# Reshaping a nanobody against a ParB/Sulfiredoxin domain

The target is a ParB/Sulfiredoxin domain-containing protein from the fungal group leotiomyceta, and the sequence shown may be a single domain of it. The site spans loops, helices and strands, mixing hydrophobic and charged side chains.

Target sequence: MTPKEPYLLGLVRIRLANLKPDPMKHIQTAKVDQLVEGFRKFGCGNDINKHAIPALMDRASFRDALAQAGIQSFSLCDVEEGSQLLSLPDTEKLAILYGEHRLEAARRHLPADNRWWLVKVYDRSRFNKIHENQTW

Starting nanobody: QVQLQESGGGLVQAGGSLRLSCAVSGITVRDAMMYWYRQAPGKQRELVAIINYEGLRLYADSAKGRFTISRDNTKNTVYLQMDNLKPEDTAVYYCNADDDDDEYWGQGTQVTVSS

Predicted starting complex, target first:
Amino acid sequence: MTPKEPYLLGLVRIRLANLKPDPMKHIQTAKVDQLVEGFRKFGCGNDINKHAIPALMDRASFRDALAQAGIQSFSLCDVEEGSQLLSLPDTEKLAILYGEHRLEAARRHLPADNRWWLVKVYDRSRFNKIHENQTW
Amino acid sequence: QVQLQESGGGLVQAGGSLRLSCAVSGITVRDAMMYWYRQAPGKQRELVAIINYEGLRLYADSAKGRFTISRDNTKNTVYLQMDNLKPEDTAVYYCNADDDDDEYWGQGTQVTVSS
């Protein structure tokens, strides 16, 4: 199933160090432990589309990062083309929309030289963060 | 056992309104990323709206200004308020959840908008 997703800028592999979880999210240790055990037994599926972590980035910044990496942006709208690793400077952090337990489990499971996850990069300008938070 | 159950669909005249509900059990909607999708006959399923655990919301252009995603954490239920409905909104609407473990889908609810 390949749903049409508006404002999805691309589907790329991103190193875990470039992903920024919400620092205020409470991490349930038991849930992380279950995920790590599952990763050990069945594989983590870090390149499987349904396990992708949704994250935000400015459209211009994403375009610039692709250009610096030599990645053609046209090919990133296809799931098969989402196998490319987008190398980002250590200072570049993408705020994730979800997946903090998955991210923590991934940090524990993946070897240091291969710590990346498939990320659905959404256009940050299309999300209404402040107004939506005030209604809850 | 995780279950997502949509309701609130039906037949409505153009310009009318409907509120869809997605009652969720087995996971907590506050802790998940929740979606509404729709699929019209002969078309690819498309994303309509997203709400994450912080209340960040995203809407498809076709829904922007007319649809509102919301949730009630005490009822563990997600809503899609659809106003000023058009015949082009006719579709089966699906609730979808992504938690840290897996992805879950509801069975869908039919929305039919007559002119």

All structures and changes in binding described here are computed, not measured. Numbering runs sequentially along each chain, without an antibody scheme. Each variant is built on and compared with the parent, the best design so far.

## CDR2 and the target's aromatic residues

The first variant is N52D+Y53G+R57E. In the parent, binder Asn52 hydrogen-bonds to the backbone of target Leu97, while Tyr53 hydrogen-bonds to target Asp22 and Glu100 and rests against Lys25 and Tyr98. Binder Arg57 pairs backbones with target Asn128 and forms a salt bridge with Glu132. Together the edits are expected to reduce affinity sharply, and the nanobody cannot be placed reliably. Adding acids near an acidic surface may contribute, but no single edit can be blamed.

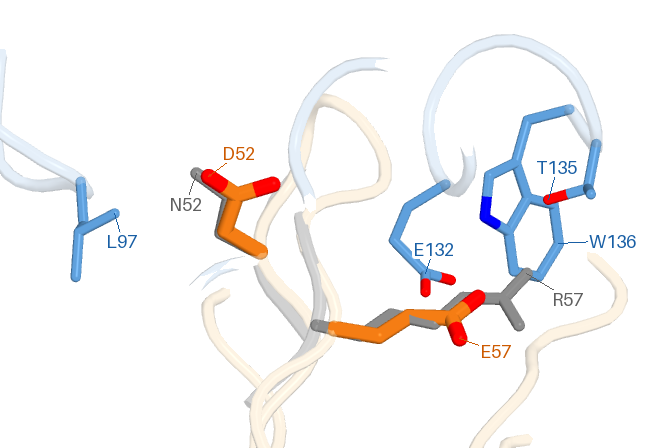
R57E and N52D are laid onto the parent's pose near target Leu97 and Glu132, with old side chains gray, new ones orange and target residues blue. Here and below, any dashes link polar atoms that lie close in one sampled model; only those that persist from model to model count as bonds in the text.

L56E+R57T+L58F replaces the same arginine and its neighbours: Leu56, which lies against target Phe127 and Lys129, and Leu58, which meets target Tyr7, Tyr122 and Phe127. A large loss of affinity is expected. No dependable pose emerges, though burying a charge at position 56 is one possible cause.

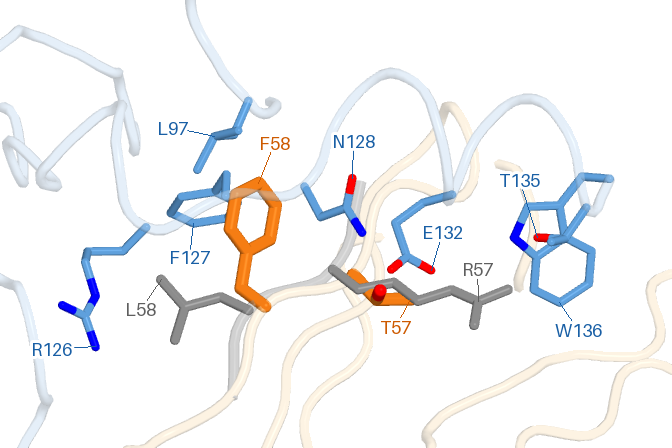
L58F and R57T are laid onto the parent's pose near target Phe127, Asn128 and Glu132.

L58E changes only the leucine among those aromatic rings. It is expected to reduce affinity greatly. The binding mode becomes uncertain, probably because a carboxylate gains little for shedding its water in a hydrophobic patch.

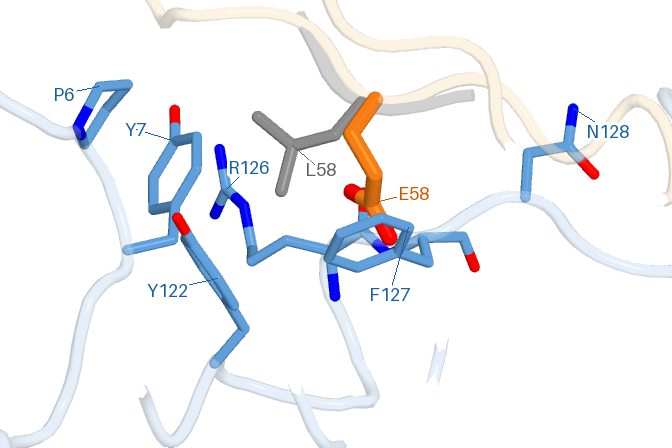
L58E is laid onto the parent's pose beside target Tyr7, Tyr122 and Phe127.

Y53D+G55L+L58M revisits binder Tyr53 and Leu58, and alters Gly55, which only grazes target Glu132. The combination is expected to enhance affinity and becomes the parent. Asp53 forms a salt bridge with target Lys25 and still meets Tyr98, although it sits near the like-charged Glu100. Leu55 brushes target Ile130, and both Met58 and binder Ile50 lean on target Phe127. In CDR3, Asp100 loses a backbone hydrogen bond to target Tyr98. The new charge pair and packing may outweigh the losses, but the edits' contributions cannot be separated.

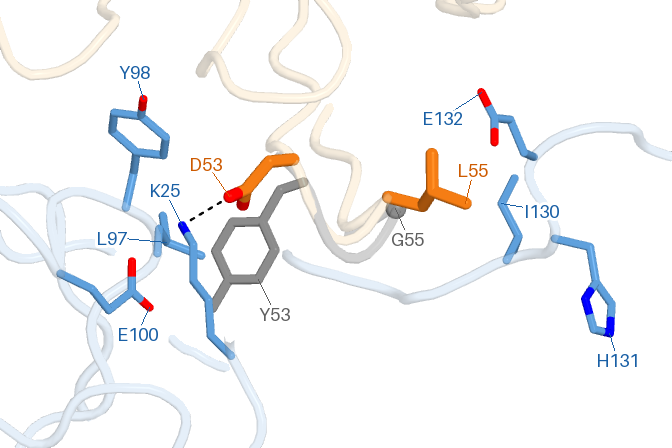
Y53D and G55L are shown with target Lys25, Tyr98, Glu100 and Ile130.

## The acidic CDR3 and the end of CDR2

D100Q alters an aspartate now in light contact with target Lys31, Leu35, Tyr98, His101 and Arg102. Expected affinity falls steeply. With no trustworthy pose to inspect, a reasonable inference is that these basic surroundings favor a short, negative side chain.

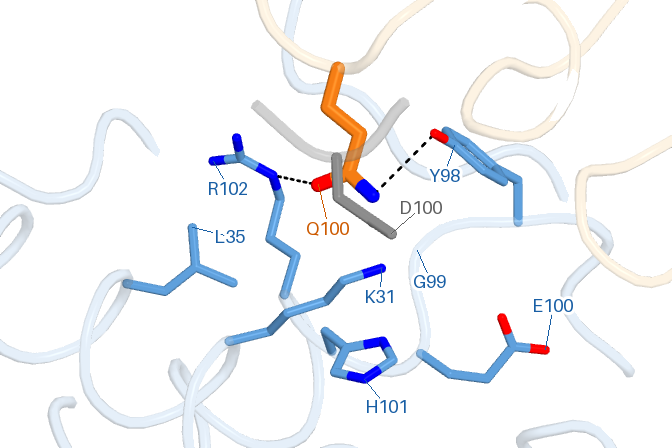
D100Q is shown among target Lys31, His101 and Arg102.

Y59F removes the hydroxyl from a CDR2 tyrosine that just reaches target Arg126. Affinity is expected to stay about the same, so the parent stands. Phenylalanine makes the same glancing contact, suggesting that the hydroxyl adds little.

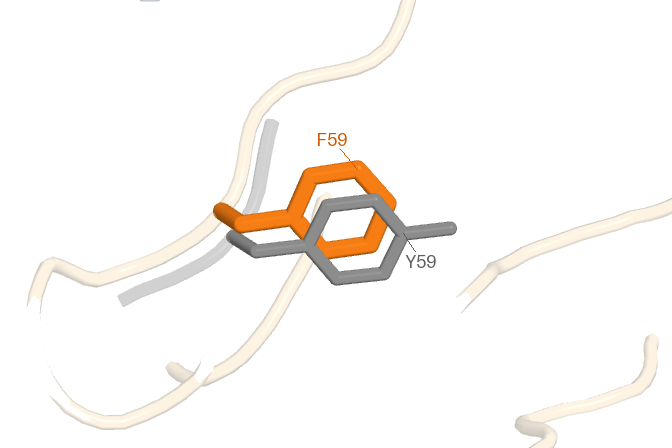
Y59F is shown with no target residue close enough to draw.

D102G removes a side chain that forms a salt bridge with target Lys50. Predicted affinity hardly moves, and the edit is not kept. Glycine makes no steady contact, so the bridge appears dispensable, as charge pairs exposed to water often are.

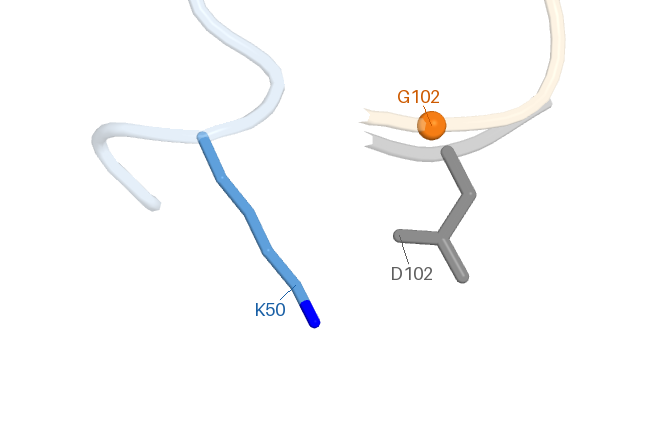
D102G is shown beside target Lys50.

D98E lengthens a binder acid that rests on target Tyr98 and pairs with Arg102. This edit is expected to enhance affinity and is carried forward. Glu98 keeps both contacts, while binder Asp100 regains its backbone hydrogen bond to target Tyr98 and bonds to His101. The extra methylene may let the loop settle more comfortably.

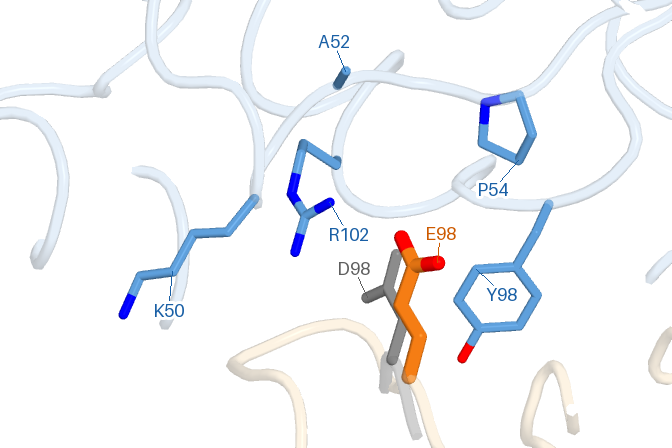
D98E is shown with target Tyr98 and Arg102.

## Side-chain shape in CDR2 and CDR3

L55Y puts a ring in place of the leucine that now lies against target Glu132. It is expected to reduce affinity substantially. Tyr55 keeps that contact and adds a backbone hydrogen bond with target Ile130, but binder Asp100 loses its hold on target His101. A local gain may therefore come at the expense of another loop.

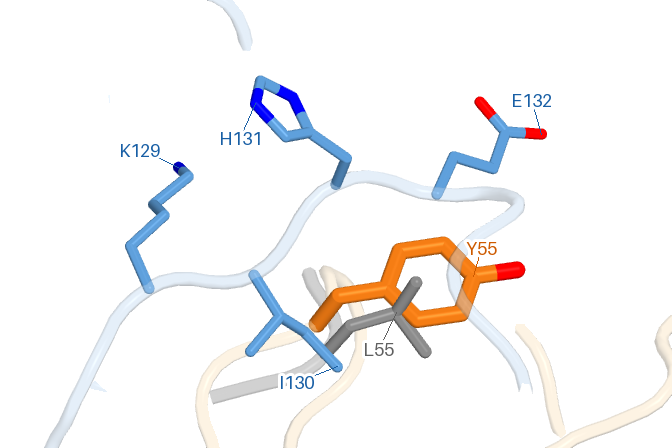
L55Y is shown near target Ile130 and Glu132.

M58N replaces a methionine nestled against target Tyr7, Arg126 and Phe127. Much weaker binding is predicted, with no reliable placement. As with L58E, a polar group seems poorly suited to this patch, even without a charge.

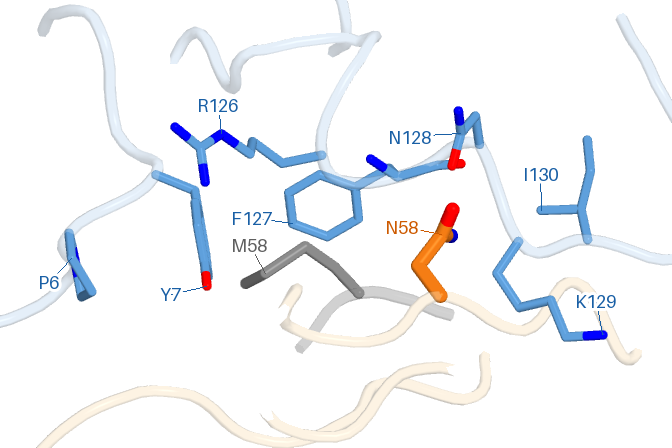
M58N is shown with target Tyr7, Arg126 and Phe127.

L55I swaps the leucine beside target Glu132 for its isomer. The expected result is a large reduction in affinity. The pose is too uncertain for contacts to explain it, although branching next to the backbone could restrict the loop's shape.

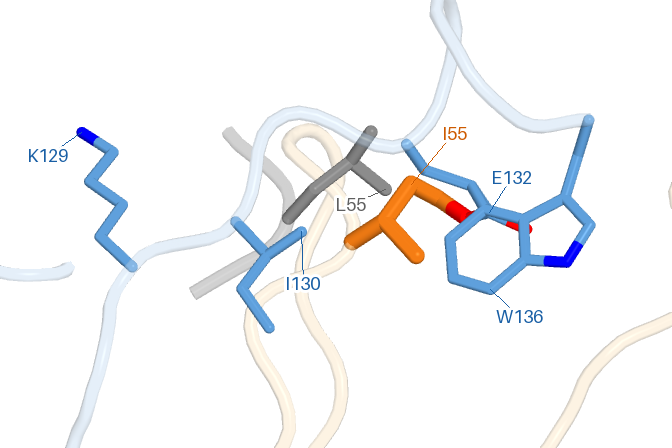
L55I is shown near target Lys129, Ile130 and Glu132.

D102W returns to the aspartate paired with target Lys50. Affinity is expected to drop markedly. Tryptophan only skims the lysine and the nanobody shifts, gaining some contacts but parting binder Met33 from target Pro54 and binder Ile50 from target Tyr122. Since glycine is tolerated here, bulk is a likelier cause than the missing salt bridge.

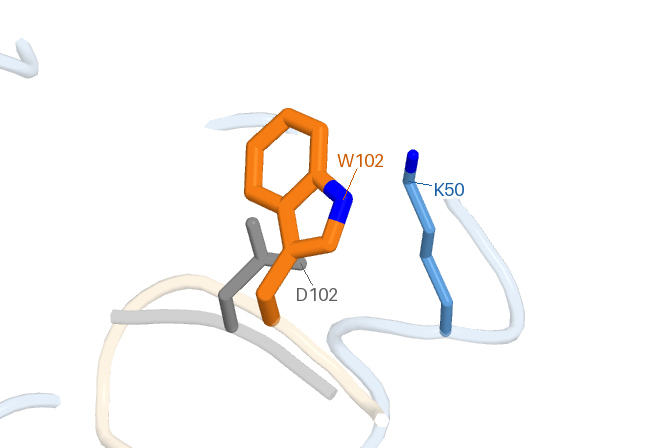
D102W is shown beside target Lys50.

## Charged CDR2 positions and the CDR1 contact

E54N neutralizes a glutamate close to another acid, target Asp22. Little change in affinity is expected, and the parent keeps Glu54. Asparagine replaces the apparent repulsion with a hydrogen bond to Asp22; the contacts do not explain why this brings no benefit.

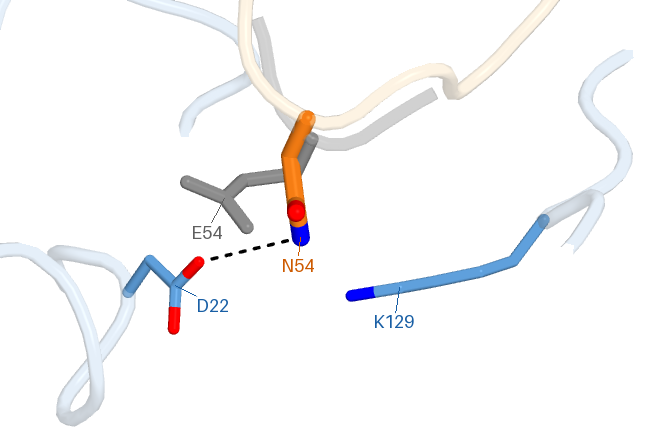
E54N is shown with target Asp22 and Lys129.

R57A trims an arginine that, in this parent, pairs backbones with target Asn128 and leans on Ile130. The edit is expected to enhance affinity, giving a new parent. Alanine preserves both interactions, while binder Leu55 gains contact with target Lys129 and framework Asn73 hydrogen-bonds to target Glu132. The arginine's earlier salt bridge is already absent, so a small side chain may simply let its neighbours approach. The earlier glutamate and threonine replacements are larger and come with other edits.

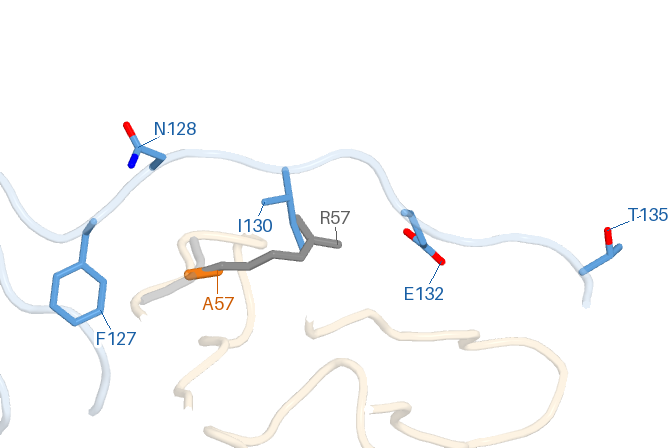
R57A is shown with target Asn128, Ile130 and Glu132.

M33Y changes a CDR1 methionine seated against target Pro54, Leu97 and Tyr98. This variant is expected to reduce affinity severely and yields no credible pose. A rigid ring probably cannot fit where the flexible methionine does.

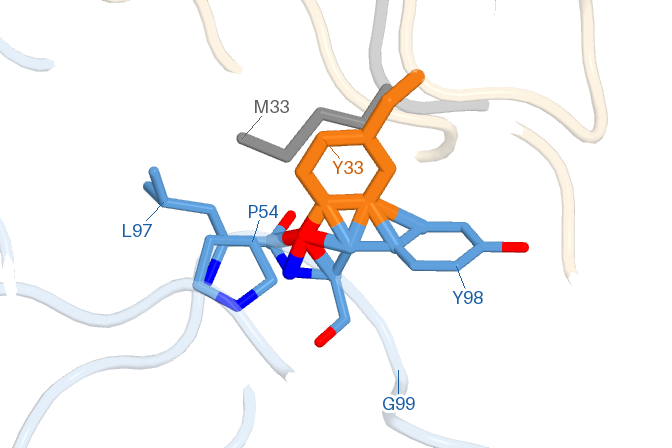
M33Y is shown among target Pro54, Leu97 and Tyr98.

## The interface as a whole

The best design carries Y53D+G55L+R57A+L58M+D98E. Its interface is modelled with confidence, and its expected affinity is far above that of the starting nanobody.

Final nanobody: QVQLQESGGGLVQAGGSLRLSCAVSGITVRDAMMYWYRQAPGKQRELVAIINDELLAMYADSAKGRFTISRDNTKNTVYLQMDNLKPEDTAVYYCNAEDDDDEYWGQGTQVTVSS

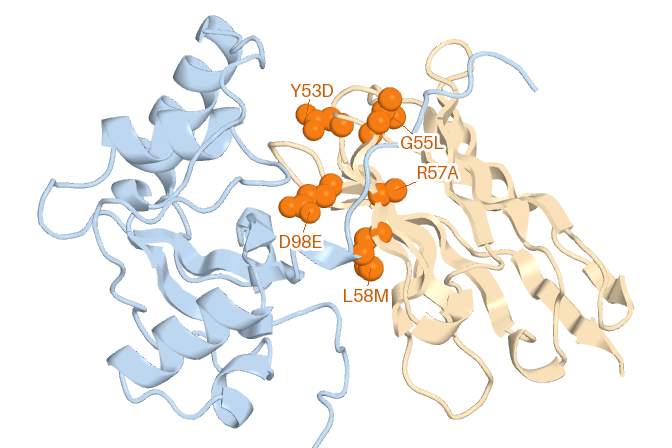
The final complex shows the target in pale blue and the binder in pale orange, with side chains that differ from the start as orange spheres.

The predictions favor a binder whose CDR2 pairs backbones with target Asn128 and Ile130, with leucine at position 55, a small alanine at 57 and a flexible hydrophobic residue at 58. Around target Leu97 and Tyr98, they favor keeping binder Met33. Binder Asp53 can pair with target Lys25, though its value alone is untested. In CDR3 they favor Asp100 and the longer acid Glu98, whose benefit may be indirect, since its salt bridge is absent from the final model.

Binder positions 54, 59 and 102 tolerate asparagine, phenylalanine and glycine respectively, without predicted gain. The changes to avoid, by these predictions, are polar residues at 58, isoleucine or tyrosine at 55, glutamine at 100, and bulky rings at 33 or 102.